The surface covered by this nanobody lay on a bacterial metal-sulfur cluster assembly factor, of which the sequence shown may be a single domain. It took in helical stretches, a short piece of strand, neighboring loops and the C-terminal end of the chain. Every structure and binding effect described here was computed rather than measured, however believable it may seem.

Target sequence: MVDKEKVITALRDVYDPEIGVNVVDLGLIKELKIDNDNVTVDMVLTIPGCPLREYMISQVRETVESVEGVKSVTVNLLDDVWSW

Starting nanobody: QVQLVESGGGLVQAGGSLRLACIASGRTSGITVMAWFRQAPGKEREFVAAIWRREGVTYYGESVKGRFTISRDNAKNTVYLQMNRLKPEDTAVYFCAAKEVILTDDGVPEVIIFWGQGTQVTVSS

Backbone model:
């Protein structure tokens, strides 16, 4: 069974290259859904049109895939603008 | 559960300096970032500066970059805003903010924002 806390902990090792802060503490992770072995991550980026958007998506996906019990990962990039 | 208390505001002439402090108390272990915002009369609240606990990274709004410095004392749950070369345009109520990211039972990471009461900074020409 996939553990939500382990997924969040793992995501704290993924860093936004623009700011240098992990994606969880920046508030970029908007929703985390676990359905059996399938994990869906809804997130935003700090900058719309960021040239590193595909890198960020792949880092999130790979990191969550490495968590015990995870079989598939879907990363959805939301239209919402990150703000302070 | 988290209370923020600002201090250090006041009246200063253009070109002067002020140092604001914000002390966090209560259940503070979950705070990931502390920040300063400001709001001038008739304007929207504007981001000023932030400092993240884990990484120590600082981030500044464009209008204050190079003039303001945010720093922290994590042992005291306190952040400071050193404001140099103040301009009349910096006149505003300055608010301390703290954010915590929690994971709800539904698996939704939720950002909880705590606000201080604000401290007035007035820069005269």
């Amino acid at each position: 069974m996939v553990d939500k806390e382990k997924v969040i902990t793992a995501l704290r090792d993924v860093y936004d290259p623009e700011i240098g802060v992990n994606v969880v503490d920046l508030g970029l992770i908007k929703e985390l859904k676990i359905d059996n072995d399938n994990v869906t991550v809804d997130m935003v980026l700090t900058i719309p049109g960021c040239p590193l958007r595909e890198y960020m998506i792949s880092q999130v996906r790979e990191t969550v895939e490495s968590v015990e019990g995870v079989k598939s990962v879907t990363v959805n990039l939301l239209d919402d603008v990150w703000s302070w | 559960q988290v209370q923020l208390v600002e201090s250090g505001g006041g009246l200063v002439q253009a070109g002067g300096s002020l140092r604001l402090a914000c002390i966090a108390s209560g259940r503070t272990s979950g705070i990931t970032v502390m920040a300063w915002f400001r709001q001038a009369p008739g304007k929207e609240r504007e981001f000023v500066a932030a400092i993240w606990r884990r990484e120590g990274v600082t981030y500044y709004g464009e209008s204050v970059k190079g003039r303001f410095t945010i720093s922290r004392d994590n042992a005291k749950n306190t952040v400071y805003l050193q404001m140099n070369r103040l301009k009349p345009e910096d006149t505003a109520v300055y608010f301390c903010a703290a954010k915590e990211v929690i994971l709800t039972d539904d698996g939704v990471p939720e950002v909880i924002i705590f606000w201080g009461q604000g401290t007035q900074v007035t820069v005269s020409s």

Residues were numbered sequentially along each chain, not by an antibody scheme. At each step a script changed the running best, and the result was compared with that design.

## Step 1: V111E

V111E, in the binder's CDR3, greatly increased predicted affinity. The starting design could not be placed reliably on the target, so V111 had no contacts to compare. The new glutamate only grazed the target's L26 and G27, which hardly explained so large an effect. The change may have helped the nanobody settle into a position rather than supplying an anchor of its own. This variant became the running best.

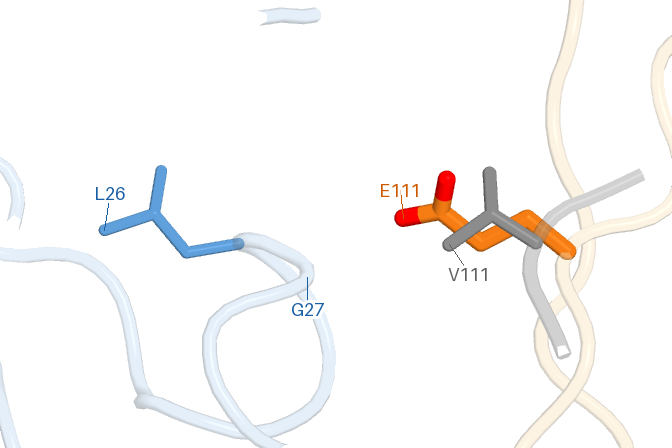
V111E is shown near the target's L26 and G27, with the old side chain in gray, the new one in orange and target residues in blue. Throughout, dashed lines are the polar contacts of just the one model drawn; the description keeps to bonds found in a majority of the models.

## Step 2: V108K

With V108K, also in CDR3, predicted binding was improved. Valine and lysine both rested against E31 on the target's strand, while the backbone hydrogen bond from the binder's G107 to the target's L32 disappeared. No salt bridge formed in this model, but a long, positive side chain plausibly suited an acidic neighbor better than valine did. K108 was kept.

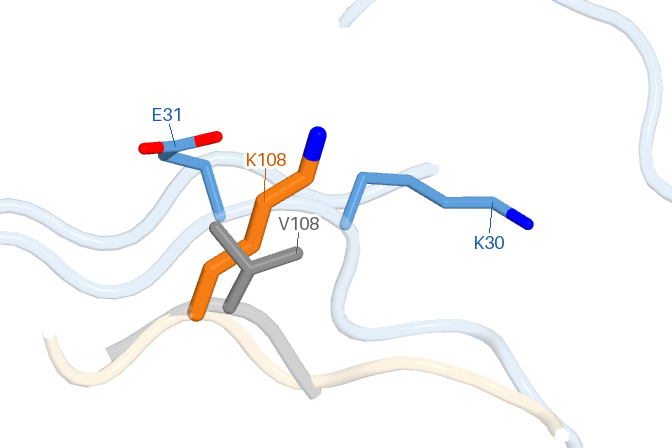
V108K is shown beside the target's K30 and E31.

## Step 3: P109L

The CDR3 change P109L brought a large increase in predicted affinity. Proline had lain against the target's E31 and L32. Leucine instead contacted I8, I29, K30 and E31, and formed a backbone-to-backbone hydrogen bond with K30. The binder's G107 also regained its bond to the target's L32, and the binder's K108 formed a salt bridge with E31.

Proline has no backbone NH to donate, so replacing it probably let CDR3 pair with the target's strand, while the leucine side chain reached a hydrophobic patch. L109 was carried forward.

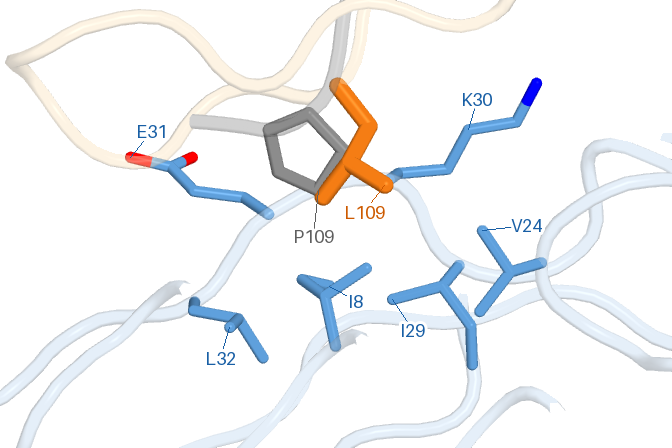
P109L is shown among the target's I8, V24, I29, K30, E31 and L32.

## Step 4: M34R

Predicted binding was essentially unchanged by M34R in CDR1. Neither methionine nor arginine made lasting contact with the target, so the added charge had no evident partner there. The running best kept M34.

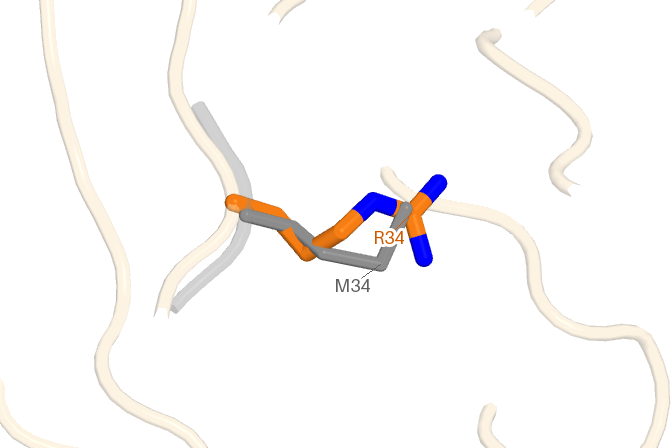
M34R is shown with no target residue close enough to be drawn.

## Step 5: L103Q

L103Q in CDR3 sharply reduced predicted binding. Leucine had sat against K4, E5 and I8 on the target's first helix, whereas glutamine reached only K4 and I8. The hydrogen bond from the backbone of the binder's D105 to the target's K4 was lost too, although the binder's L109 picked up contact with the target's L32. A polar amide was probably a poor substitute against I8 and the aliphatic parts of its neighbors. L103 stayed.

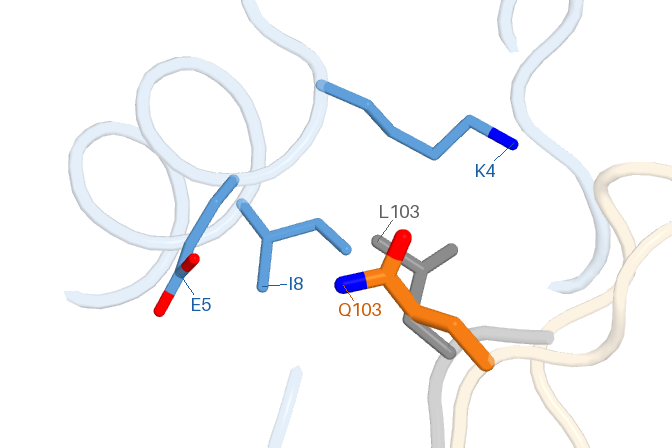
L103Q is shown against the target's K4, E5 and I8.

## Step 6: K108R+E111P

Made together in CDR3, K108R+E111P left predicted affinity about where it was. Arginine still lay against the target's E31, though without lysine's salt bridge, and proline gave up glutamate's faint contact with the target's L26 and G27. The two effects could not be separated, but neither that bridge nor the glutamate appeared indispensable. Neither change was kept.

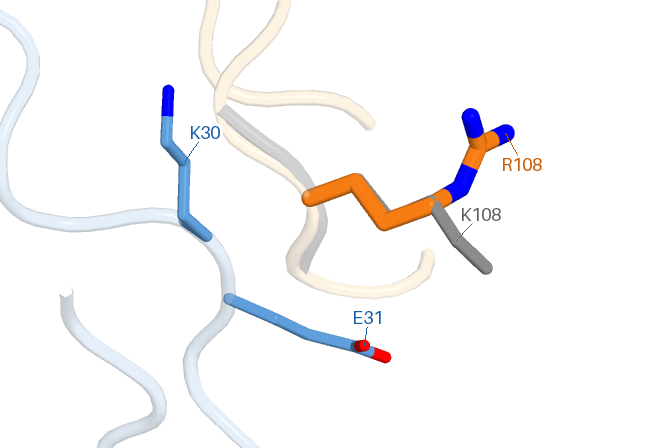
K108R is shown beside the target's K30 and E31.

## Step 7: G107N

Predicted affinity decreased steeply with G107N in CDR3. Asparagine preserved glycine's backbone bond to the target's L32 and added a hydrogen bond to the target's K4. Around it, however, the binder's L103 lost E5, its D105 lost the bond to K4, and its L109 lost I8. Glycine takes little room and allows backbone angles that other residues resist, so a side chain here may have distorted the loop's fit against the helix. The running best retained G107.

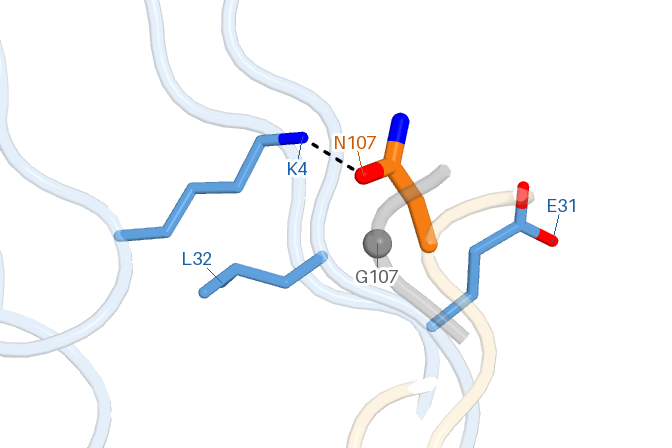
G107N is shown with the target's K4, E31 and L32.

## Step 8: V57P

V57P, in CDR2, caused a large decrease in predicted affinity. Valine had covered both I19 and V21 in a target loop, and proline touched only I19. Farther away, the binder's V33, A35 and F37 all lost the target's terminal W84, which met the binder's Y59 instead. Proline's ring may have both covered the hydrophobic pair less well and constrained the CDR2 backbone. The change was discarded.

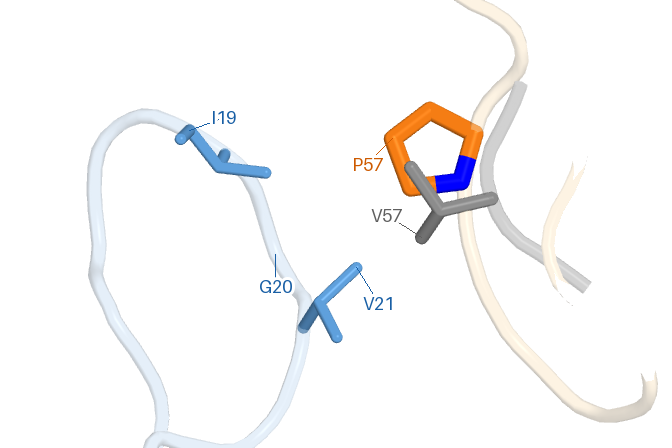
V57P is shown next to the target's I19, G20 and V21.

## Step 9: K108N

Under K108N in CDR3, predicted binding was much reduced. Asparagine remained against the target's E31 but made no salt bridge, and the binder's L103 came away from the target's E5 and I8. The missing bridge was unlikely to be the whole reason, since arginine had lacked it too in step 6. Taken together, valine, lysine, arginine and asparagine suggested a preference for a long, positive side chain here. K108 was retained.

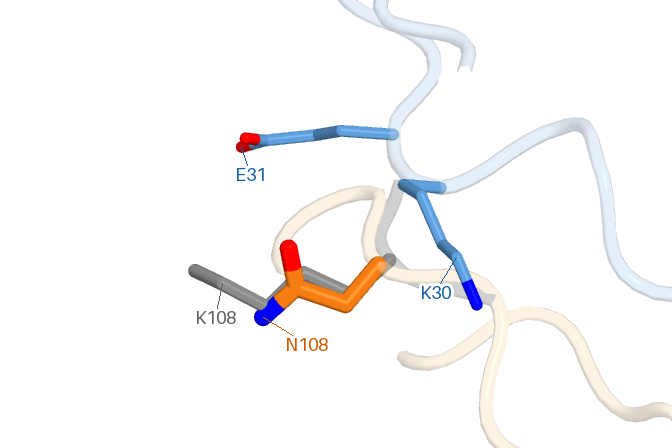
K108N is shown beside the target's K30 and E31.

## Step 10: L103W

L103W in CDR3 lowered predicted affinity by a wide margin. Tryptophan kept the target's I8 and reached its L32, but left K4 and E5. The binder's D105 lost its bond to K4, and the binder's L109 lost I8 and E31. Hydrophobicity alone did not seem to be enough, as the large ring probably crowded the space shared with L109. The running best stayed as it was.

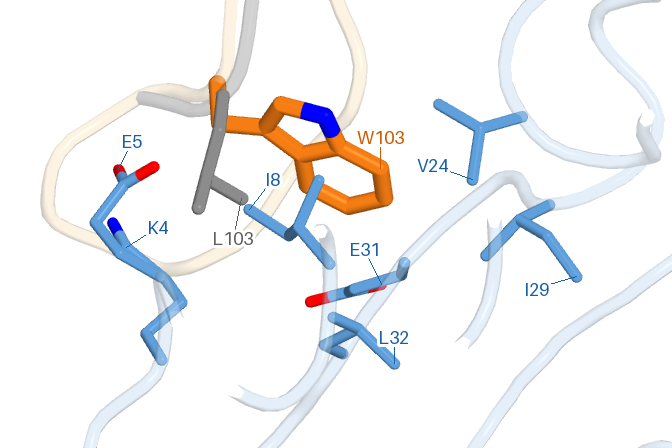
L103W is shown among the target's K4, E5, I8, V24, I29, E31 and L32.

## Step 11: E111T

E111T in CDR3 made no appreciable difference to predicted binding. Threonine lacked even glutamate's glancing contact with the target's L26 and G27, suggesting that the gain in step 1 did not require a negative charge.

Elsewhere, the binder's V33 and A35 lost the target's W84, its Y59 gained W84, and its W52 lost the target's D25. A similar shift around W84 had occurred in step 8, so that shift alone probably did not explain the penalty for V57P. E111 remained in place.

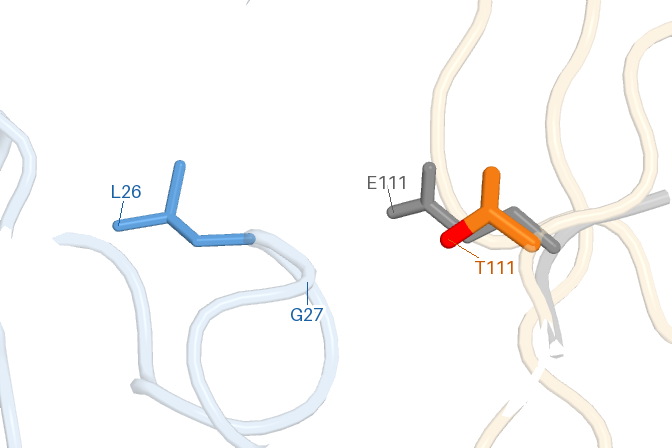
E111T is shown near the target's L26 and G27.

## Step 12: T32V+V101I

Predicted affinity increased with T32V+V101I, in CDR1 and CDR3 respectively. The binder's residue 32 lay against the target's D25 both as threonine and as valine. At position 101, valine had only skimmed the target's V24 and D25, while the longer isoleucine settled against D25. A snugger fit around that aspartate was a plausible explanation, but neither change was tested alone, so the credit belonged to the pair. Both entered the running best.

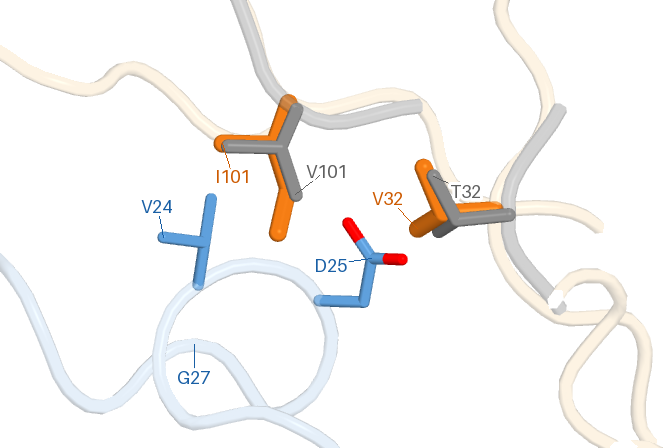
T32V and V101I are shown with the target's V24, D25 and G27.

## Step 13: G107N+E111M

The CDR3 pair G107N+E111M strongly reduced predicted binding. Asparagine again kept the backbone bond to the target's L32 and added a bond to its K4. The binder's E111 had by now formed a salt bridge with the target's K30, which methionine exchanged for light contact with V24, D25 and G27.

The binder's I101 gained the target's V24, but its V57 lost I19, its A97 lost W84 and its L103 lost E5. G107N alone had been very costly in step 7 and might have sufficed here, leaving the effect of E111M unknown. Both changes were dropped.

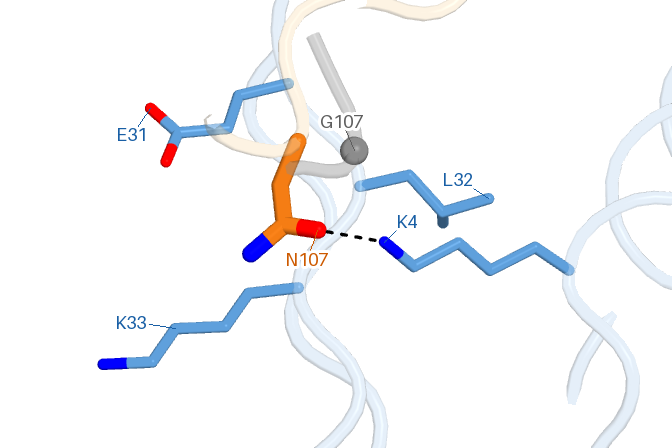
G107N is shown with the target's K4, E31, L32 and K33.

## Step 14: I102V

After I102V in CDR3, predicted affinity held about level. Although it lay between two contacting residues, position 102 did not consistently touch the target with either side chain, which probably made the loss of a methylene group harmless. I102 was kept.

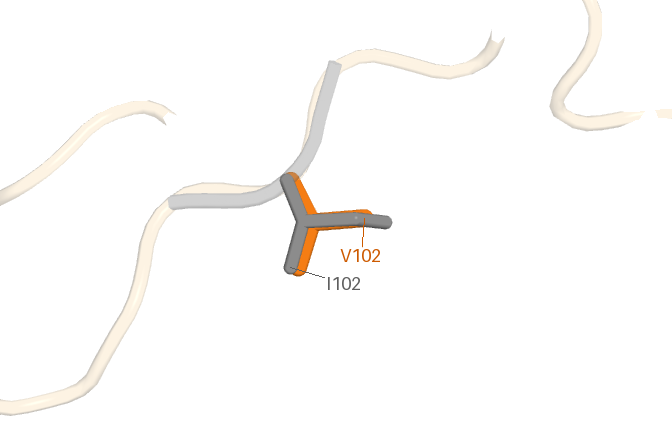
I102V is shown with no target residue near enough to be drawn.

## Step 15: L103W

L103W, now made on the running best from step 12, again greatly decreased predicted affinity. Tryptophan contacted the target's I8, I29 and L32 in place of leucine's K4, E5 and I8. The binder's L109 lost I8 and I29 and met G27 instead, while the backbone of the binder's T104 gained a hydrogen bond to K4. The ring appeared to take over the patch that L109 had occupied, supporting the crowding inferred in step 10. L103 was retained.

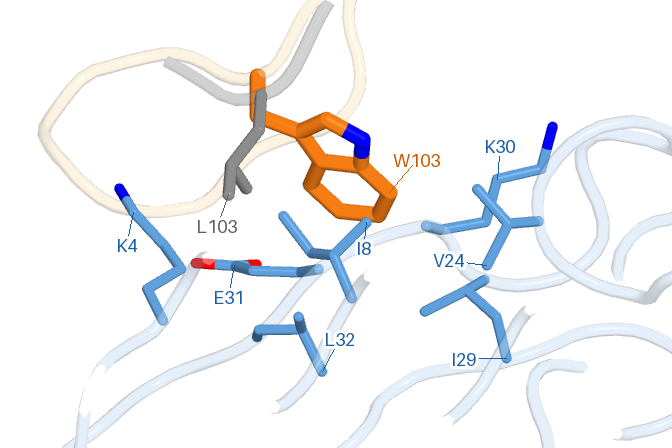
L103W is shown among the target's K4, I8, V24, I29, K30, E31 and L32.

## Step 16: R54F

R54F in CDR2 left predicted binding practically unchanged. Arginine had formed a salt bridge with the target's D13, whereas phenylalanine merely brushed the target's D25. The bridge seemed to contribute little, perhaps because water competes well for exposed charges. The running best kept R54.

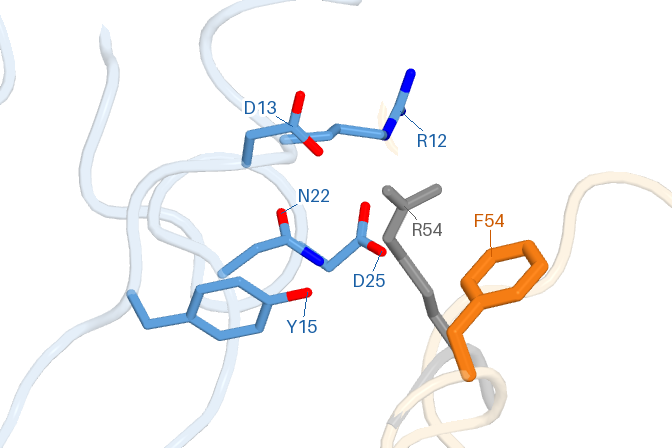
R54F is shown with the target's R12, D13, Y15, N22 and D25.

## Step 17: G107S

With G107S in CDR3, predicted binding was reduced. Serine kept the backbone pairing with the target's L32 and added hydrogen bonds to K4 and to the L32 backbone. Yet the binder's L103 lost the target's E5 and I8, and its D105 lost the bond to K4. The penalty was milder than asparagine's, consistent with a smaller side chain disturbing the loop less. The change was not kept.

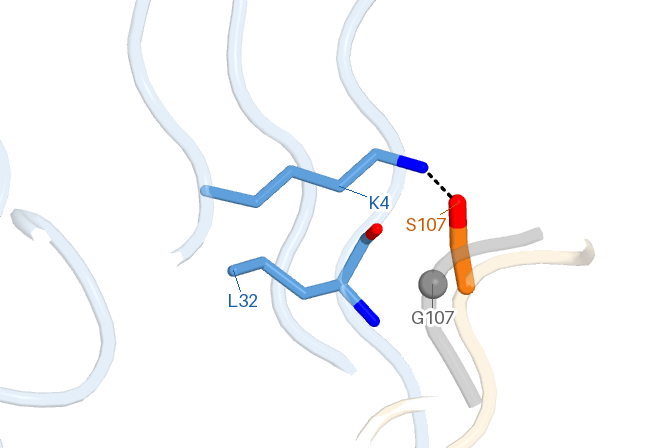
G107S is shown beside the target's K4 and L32.

## The resulting design

The best design overall came from step 12 and carried T32V+V101I+V108K+P109L+V111E. Its predicted affinity was far higher than that of the start, and its interface was modelled with confidence.

Final nanobody: QVQLVESGGGLVQAGGSLRLACIASGRTSGIVVMAWFRQAPGKEREFVAAIWRREGVTYYGESVKGRFTISRDNAKNTVYLQMNRLKPEDTAVYFCAAKEIILTDDGKLEEIIFWGQGTQVTVSS

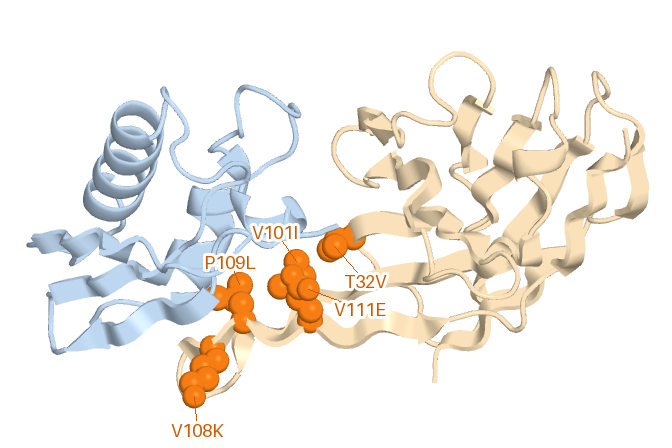
The final complex is shown with the target in pale blue, the binder in pale orange and the side chains that differ from the start as orange spheres.

## What this target wanted from a binder

Above all, the predictions favored a CDR3 that paired with the target's strand while resting against its first helix. The binder's G107 and L109 made backbone bonds to the target's L32 and K30, and the leucines at binder positions 103 and 109 shared the target's I8. Glycine suited 107 better than either residue tried in its place. Position 108 favored a long, positive side chain beside the target's E31, even though the final model showed contact there without a salt bridge.

Elsewhere, the predictions favored valine at binder position 57 against the target's I19 and V21, and V32 with I101, as a pair, against the target's D25. In the final model the binder's W52 contacted the target's V21, D25, L26 and W84, and its E55 contacted Y15, V21 and N22, despite lying near the like-charged D25. The binder's V33, A35, F37, A97 and K99 also surrounded W84. None of those supporting positions was varied, so their preferences remained unknown.

Binder positions 34, 54, 102 and 111 each tolerated a replacement with little predicted effect, although the original valine at 111 was disfavored and the final E111 formed a salt bridge with the target's K30. The predictions argued against proline at 57 or 109, glutamine or tryptophan at 103, asparagine at 108, and serine or asparagine at 107. Added hydrogen bonds did not make up for disturbing the fit of CDR3 against the target's helix.